The target was a lipoyl-binding domain-containing protein from Bacillaceae, and the site was a patch of strands and adjoining loops. The binder was a nanobody, numbered here sequentially along its chain.

Target sequence: MMEYEVFPKRWGNGQIITSPVKGSVVCIRVETGGKVLEQELIVMIREERGNVKQILTGTNGIVDKVSVKVGDKVVRGDVLLFIKEVL

Starting nanobody: EVQLQASGGGFVQPGGSLRLSCAASGSTFIPDAVGWFRQAPGKEREFVSAIISGGGTSSYYADSVKGRFTISRDNSKNTVYLQMNSLRAEDTATYYCAPIGKGLSRSRPDYWGQGTQVTVSS

Backbone model:
């Protein structure tokens, strides 16, 4: 069963994508300097119970910085990446 | 591996200001991407602000501090600052600065360092 979260609408001049769950980063689909499109899959996080949370962008932008790598353990609210919003 | 040290905390009344400093240990240059985080007792550590330099400089803020806190970088002093204005009781926490990036050390205790205590009380 797939679970996902669409991250927020515009946020001033940039977005901070945080983990909605505690878990381990299992996939990163983006890199610093890369373009992202609305509803593009950016990160997957496996929860302790085995479910995989798929994280999508809510806007278009350029990845300013990726703050995690595959294998990293995260808790709710940990920063995953920064996106510079393109209007 | 770069170790960053936060300093400048203290006691302040609501509405007051403090300026926190983040500097690298020894002669190491401060990284291009630095973040401020905070943790209050009984709560999870949360993101506060970040400054990311490379070709241009971008600053990011958590919603709870936007408009009140300003992050800046002084390369001549190899230091990142967090200017905290209009402080509120909910800003009370231990503040940490750390490199932002694909770090292997985020879960290690020494990644965060000792932090600096900010206490806002009437």
């Amino acid at each position: 069963m797939m679970e996902y979260e669409v991250f927020p609408k515009r946020w001033g001049n940039g977005q901070i994508i945080t983990s909605p769950v505690k878990g381990s980063v299992v996939c990163i689909r983006v890199e610093t300097g890369g373009k992202v499109l609305e509803q593009e899959l950016i990160v997957m996080i496996r929860e302790e119970r085995g479910n995989v949370k798929q994280i999508l962008t809510g806007t278009n932008g350029i990845v300013d910085k990726v703050s995690v790598k595959v294998g990293d353990k995260v808790v709710r609210g940990d920063v995953l990446l920064f996106i510079k919003e393109v209007l | 591996e770069v170790q960053l040290q936060a300093s400048g905390g203290g006691f302040v009344q609501p509405g007051g200001s403090l300026r926190l400093s983040c500097a690298a240990s020894g002669s190491t240059f401060i990284p291009d991407a630095v973040g401020w985080f905070r943790q209050a007792p009984g709560k999870e550590r949360e993101f506060v602000s970040a400054i990311i330099s490379g070709g241009g400089t971008s600053s990011y803020y958590a919603d709870s501090v936007k408009g009140r806190f300003t992050i800046s970088r002084d390369n001549s002093k190899n230091t990142v600052y967090l200017q905290m204005n209009s402080l509120r009781a909910e800003d009370t926490a231990t503040y940490y600065c750390a490199p932002i990036g694909k770090g292997l050390s985020r879960s290690r205790p020494d990644y965060w360092g000792q932090g600096t205590q900010v206490t806002v009380s009437s």

At the outset, the binder's Phe47, Ala50, Ile52, Tyr60 and Ile100 surrounded target Phe82, while its Ser58 and Tyr60 hydrogen-bonded to target Asp64. All structures and effects here were model predictions, untested by experiment. Each candidate was built from, and compared with, the best design so far, the incumbent.

The first change was p.Gly101Pro in CDR3, where the glycine grazed target Lys65, Val66 and Ser67. Introduced into this binder, it was predicted to be neutral for binding. Proline still brushed Lys65 and Ser67, so the loop apparently tolerated a stiffer backbone.

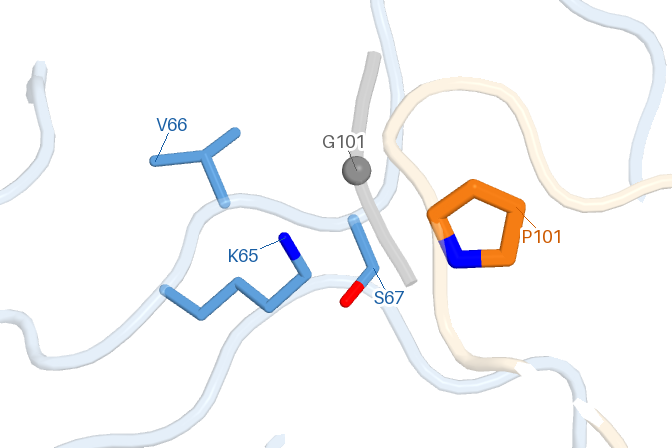
The p.Gly101Pro change beside target Lys65, Val66 and Ser67, with the old side chain gray, the new one orange and target residues blue. Each close-up shows one of several predicted models, with close polar atoms joined by dashes; the discussion ignores those that don't recur across predictions.

Next came p.Ile52Glu with p.Ile100Tyr. Both isoleucines lay against target Phe82, and Ile52, in CDR2, also met Asp64 and Lys65. Modelling placed the pair far below the incumbent, with no reliable pose. A carboxylate beside target Asp64 could have been repelled, or tyrosine could have crowded Phe82, but the effects were inseparable.

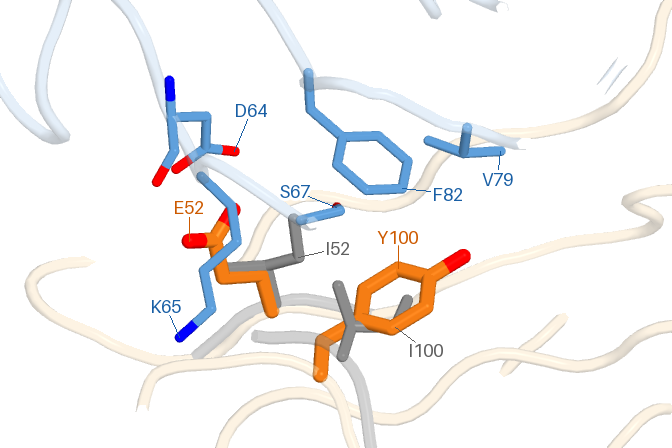
The p.Ile52Glu and p.Ile100Tyr variant laid onto the earlier pose, near target Asp64, Lys65 and Phe82.

In CDR3, p.Arg106Leu replaced an arginine that hydrogen-bonded to the backbone of target Val79. The variant was expected to keep the incumbent's affinity. Leucine rested against target Asp78, perhaps making up for the lost bond.

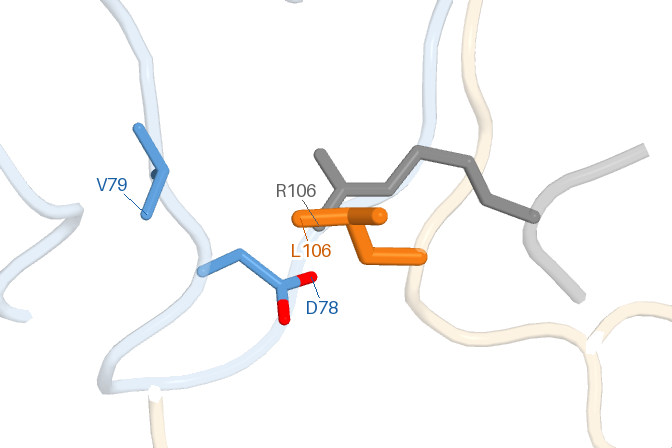
The p.Arg106Leu change near target Asp78 and Val79, with the old binder laid onto the new pose.

The change p.Gly103Ser altered a CDR3 glycine that only skimmed target Lys69. As modelled, it appeared to enhance binding, and the candidate became the incumbent. Serine made no consistent target contact in this model, so direct contacts did not explain the gain; it may have restrained the loop.

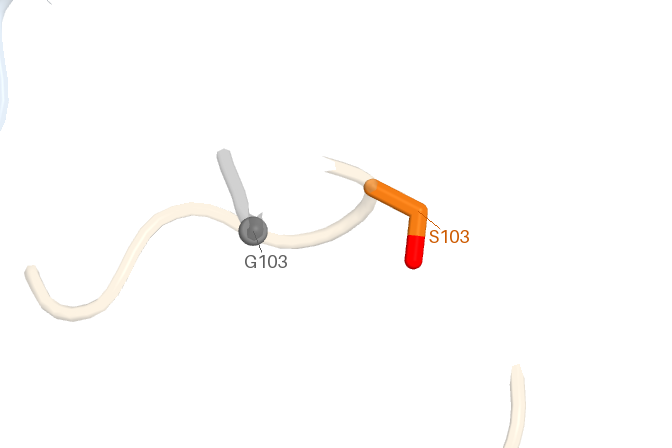
The p.Gly103Ser change, with the old binder laid onto the new pose and no target residue close enough to draw.

In CDR2, p.Ser58Ala removed a hydroxyl from a residue now hydrogen-bonded to target Asp64 and Lys84. By prediction, this probably left the binder holding less tightly. No dependable pose emerged, suggesting that those bonds helped position CDR2 in this background.

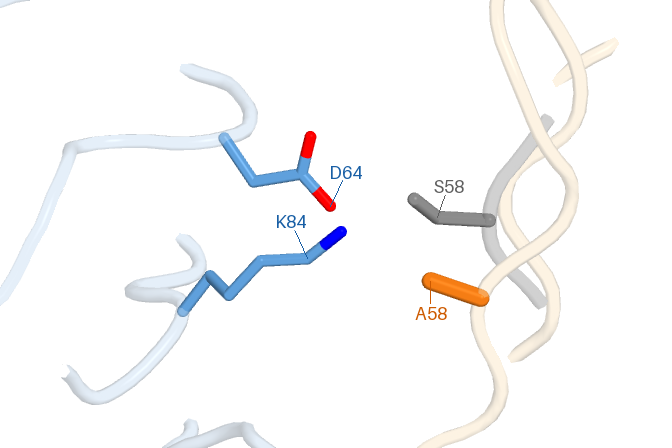
The p.Ser58Ala change beside target Asp64 and Lys84.

Then p.Ile100Gln put an amide where CDR3's isoleucine contacted target Lys65, Ser67 and Phe82. Versus the incumbent, it was predicted to bind about equally well and was not kept. Glutamine stayed against Phe82 and hydrogen-bonded to Ser67, plausibly trading nonpolar contact for a polar one. Binder Ser59 also gained a backbone bond to target Asn13, and binder Tyr60 reached target Gly14.

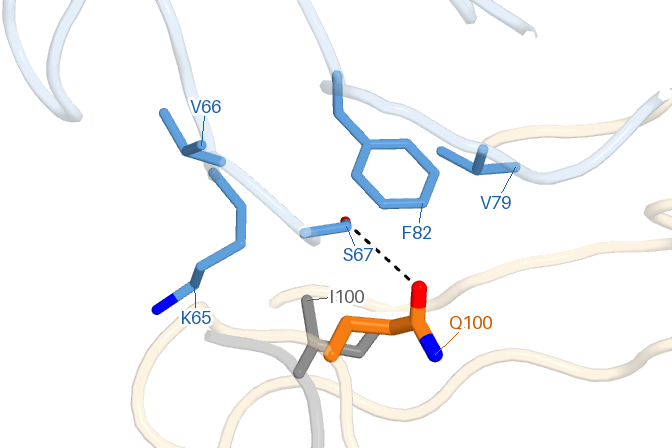
The p.Ile100Gln change among target Lys65, Ser67 and Phe82.

With p.Ile100Phe, the same isoleucine, against target Lys65, Ser67 and Phe82, became aromatic. This was a computed setback for binding. The ring met target Ser67, Val79 and Phe82 but left Lys65, and the pose moved, bringing binder Phe47 onto target Trp11. The ring may have been too bulky for the original fit.

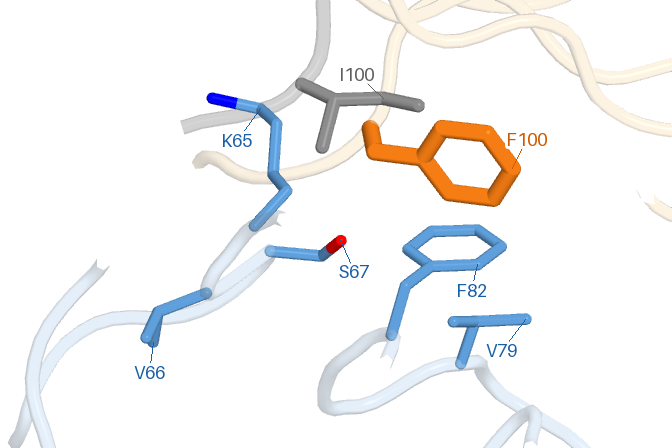
The p.Ile100Phe change among target Lys65, Ser67, Val79 and Phe82.

Another candidate combined p.Ala50Glu with p.Ser107Gly. Binder Ala50 sat on target Phe82, while Ser107 had no lasting target contact. The prediction put it far below the incumbent, without a trustworthy pose. Burying a charge against an aromatic ring seemed a likely cost, though added CDR3 flexibility could also have contributed.

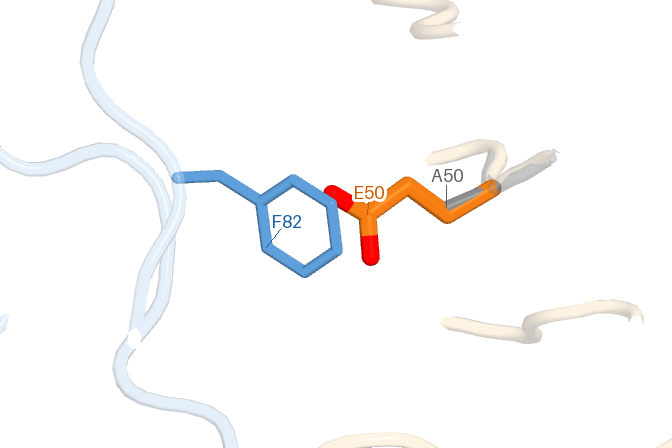
The p.Ala50Glu change near target Phe82, with the variant laid onto the earlier pose.

The change p.Arg106Lys kept the charge of a residue that now formed a salt bridge with target Asp78. The variant was predicted to lose affinity. Lysine merely grazed target Val75 and Asp78, and in a shifted pose binder Phe47 left target Val79 and binder Ile100 left target Ser67. Since leucine had been tolerated earlier, keeping contact with this patch may have mattered more than charge alone.

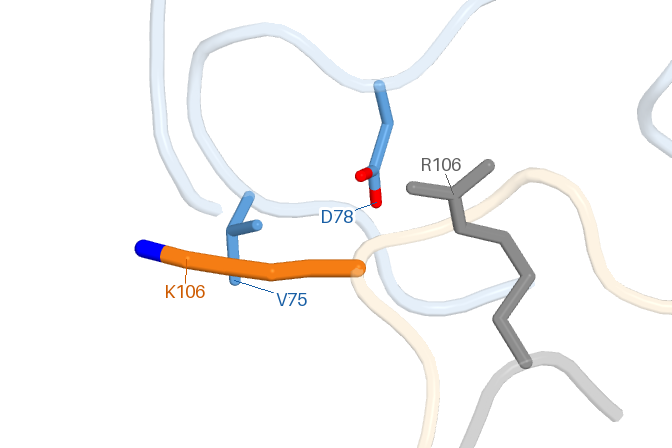
The p.Arg106Lys change near target Val75 and Asp78, with the old binder laid onto the new pose.

In p.Ile100Met, a flexible chain replaced the branched one touching target Lys65, Ser67 and Phe82. In the model it appeared to impair binding. Methionine contacted only target Val79 and Phe82, the pose changed, and binder Phe47 lost Val79. Both methionine and phenylalanine had reached toward Val79 and displaced the binder, suggesting that fit counted for more than hydrophobicity.

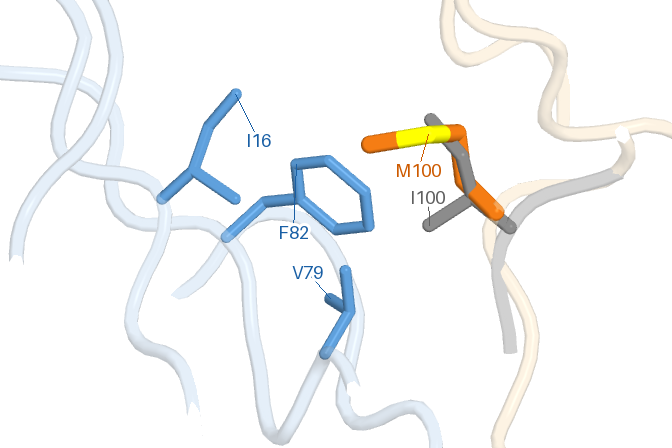
The p.Ile100Met change near target Ile16, Val79 and Phe82, with the old binder laid onto the new pose.

The next candidate paired p.Ser58Ala with p.Ser59Tyr. Binder Ser58 hydrogen-bonded to target Asp64 and Lys84, whereas Ser59 had no regular partner. Together they probably tightened binding, according to the model, and the candidate became the incumbent. Ala58 leaned on target Lys84, and Tyr59's backbone bonded to target Asn13 and the Gly14 backbone. In the shifted pose, binder Thr57 also made a backbone bond to Asn13 and binder Tyr60 gained target Gly14 and Ile83, while binder Ala33 and Ile100 lost target Lys65 and Ser67, respectively.

Because p.Ser58Ala alone had fared worse, the gain presumably required Tyr59, although tyrosine was never tried alone. The new backbone bonds may have replaced the anchoring that Ser58 had supplied.

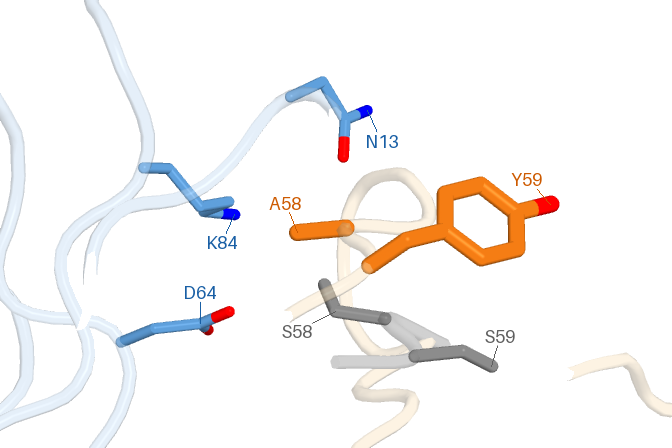
The p.Ser58Ala and p.Ser59Tyr changes near target Asn13, Asp64 and Lys84.

Back in CDR3, p.Ser105Pro altered a serine with no persistent target contact. Versus the incumbent, it was predicted to bind better, and it took over. Proline had no such contact either, so the benefit may have come from holding the loop in a suitable shape.

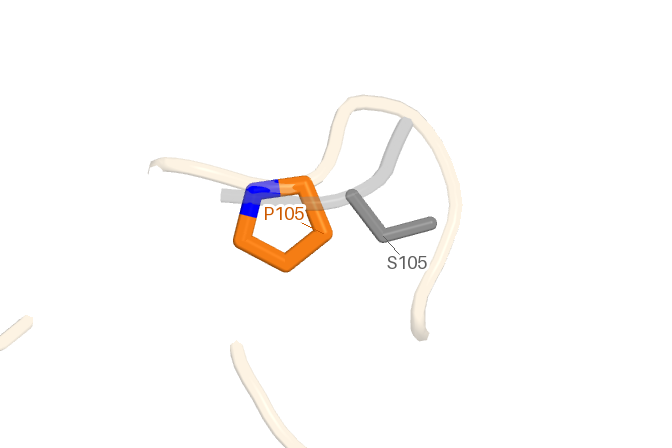
The p.Ser105Pro change, with no target residue close enough to draw.

The change p.Gly101Asp added a charge where glycine lightly touched target Lys65, Val66 and Ser67. It was a predicted setback for binding. Aspartate only brushed Val66 and Ser67 and formed no salt bridge with Lys65. Unlike the tolerated proline, it may have paid for shedding water without gaining a partner.

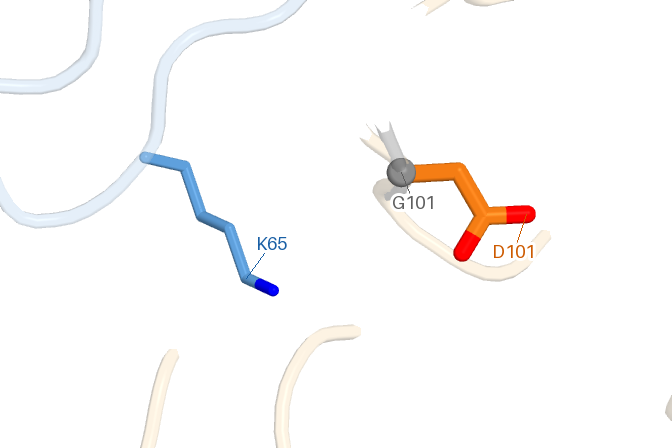
The p.Gly101Asp change beside target Lys65.

In CDR2, p.Gly56Pro replaced a glycine at the fringe of target Lys84. The calculation placed it below the incumbent. Proline kept that faint contact and binder Leu104 gained a backbone bond with target Ser67, but binder Tyr61 and Ser103 lost their packing against target Gly12 and Lys69, respectively. Restricting the CDR2 backbone may have disturbed the wider fit.

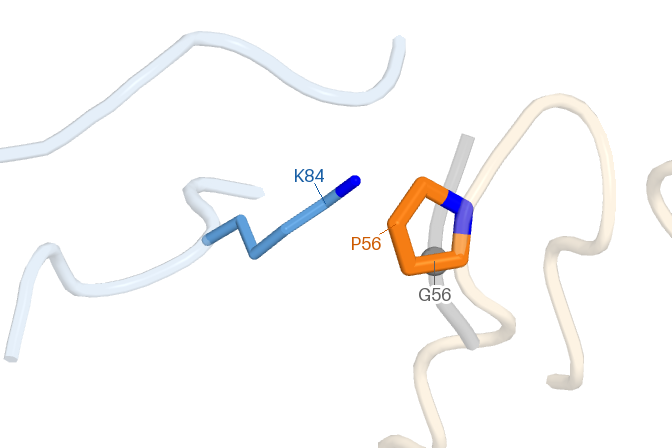
The p.Gly56Pro change beside target Lys84.

In CDR1, p.Phe29Leu shortened a side chain with no sustained target contact. The variant was expected to retain the incumbent's affinity and was not adopted. Leucine likewise stayed clear, consistent with a position outside the interface.

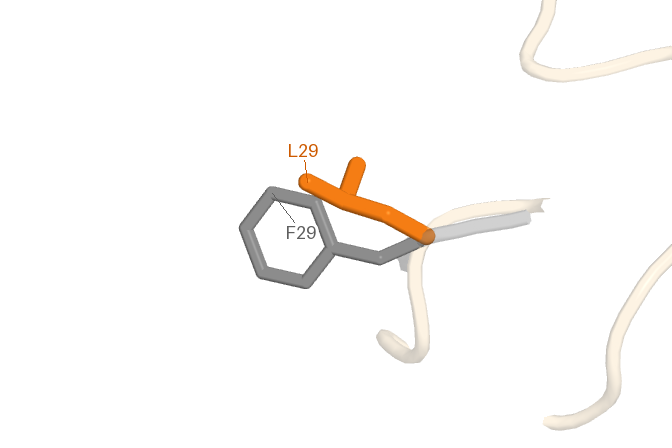
The p.Phe29Leu change, with no target residue close enough to draw.

Then came p.Gly56Tyr with p.Ser103Arg. Binder Gly56 grazed target Lys84, while Ser103 now lay against target Lys69 and hydrogen-bonded to it and Asp72. As modelled, the pair appeared to impair binding severely, and no convincing pose was found. Arginine might have crowded or repelled Lys69, but the tyrosine could equally have been responsible.

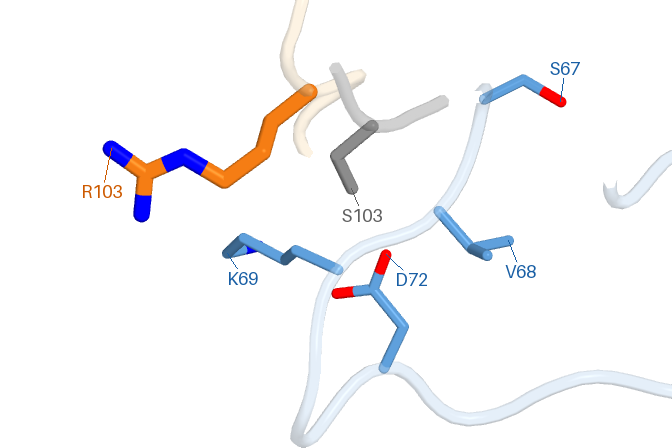
The p.Ser103Arg change near target Lys69 and Asp72, with the variant laid onto the earlier pose.

Another candidate joined p.Gly56Tyr to p.Thr57Tyr, replacing the glycine near target Lys84 and the threonine whose backbone bonded to target Asn13. The prediction was that this probably left binding far weaker. Again the pose was unresolved. Adjacent large rings may have distorted CDR2, though neither change was isolated.

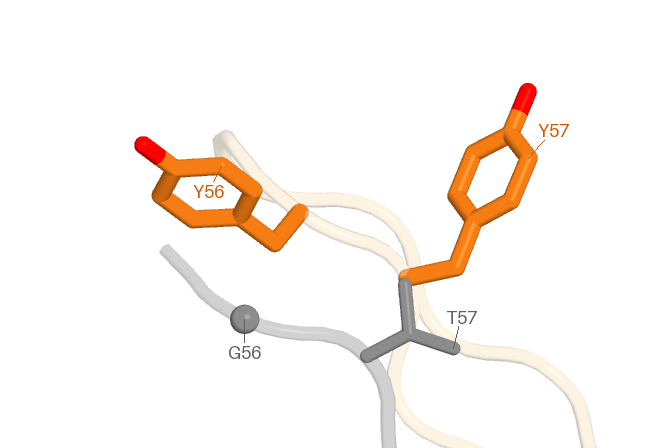
The p.Gly56Tyr and p.Thr57Tyr changes, with no target residue close enough to draw.

The change p.Ser103Leu replaced the serine that hydrogen-bonded to target Lys69 and Asp72. Versus the incumbent, it was predicted to bind far worse. Leucine found no stable contact, and binder Lys102 lost its backbone bond with target Val68. A small hydroxyl apparently suited this charged spot in a way that a bulky hydrocarbon could not.

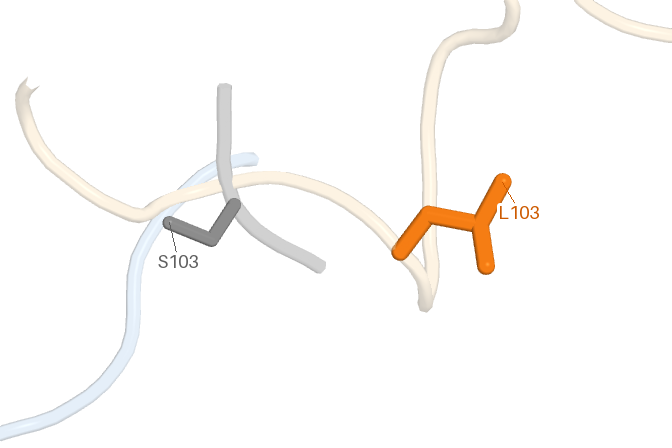
The p.Ser103Leu change, with the old binder laid onto the new pose and no target residue close enough to draw.

The best design overall carried p.Ser58Ala, p.Ser59Tyr, p.Gly103Ser and p.Ser105Pro. It was predicted to bind far better than the start, with moderate confidence in the interface.

Final nanobody: EVQLQASGGGFVQPGGSLRLSCAASGSTFIPDAVGWFRQAPGKEREFVSAIISGGGTAYYYADSVKGRFTISRDNSKNTVYLQMNSLRAEDTATYYCAPIGKSLPRSRPDYWGQGTQVTVSS

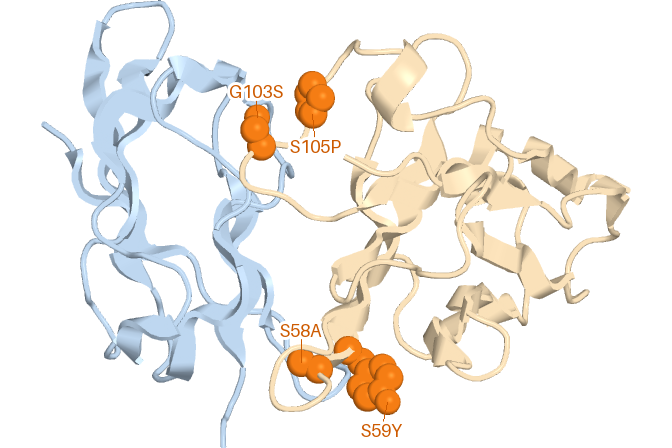
The final complex, with the target pale blue, the binder pale orange and side chains that differ from the start as orange spheres.

The predictions favored a largely nonpolar cradle for target Phe82, built from binder Phe47, Ala50, Ile52, Tyr60 and Ile100, with Tyr60 also hydrogen-bonding to target Asp64. At position 100, glutamine matched isoleucine, whereas phenylalanine and methionine fell short. On one flank, they favored Ala58 together with Tyr59, with the backbone of binder residues 57 and 59 engaging the target's Asn13–Gly14 loop. On the other, they favored a small polar Ser103 facing target Lys69 and Asp72, a backbone bond from binder Lys102 to target Val68, proline at 105, and arginine over lysine at 106, opposite target Asp78.

The binder changes to avoid, by these predictions, were proline at 56, aspartate at 101, leucine at 103 and alanine at 58 on its own. Glutamate at 50 or 52, tyrosine at 56, 57 or 100 and arginine at 103 were also suspect, but had been seen only in paired changes.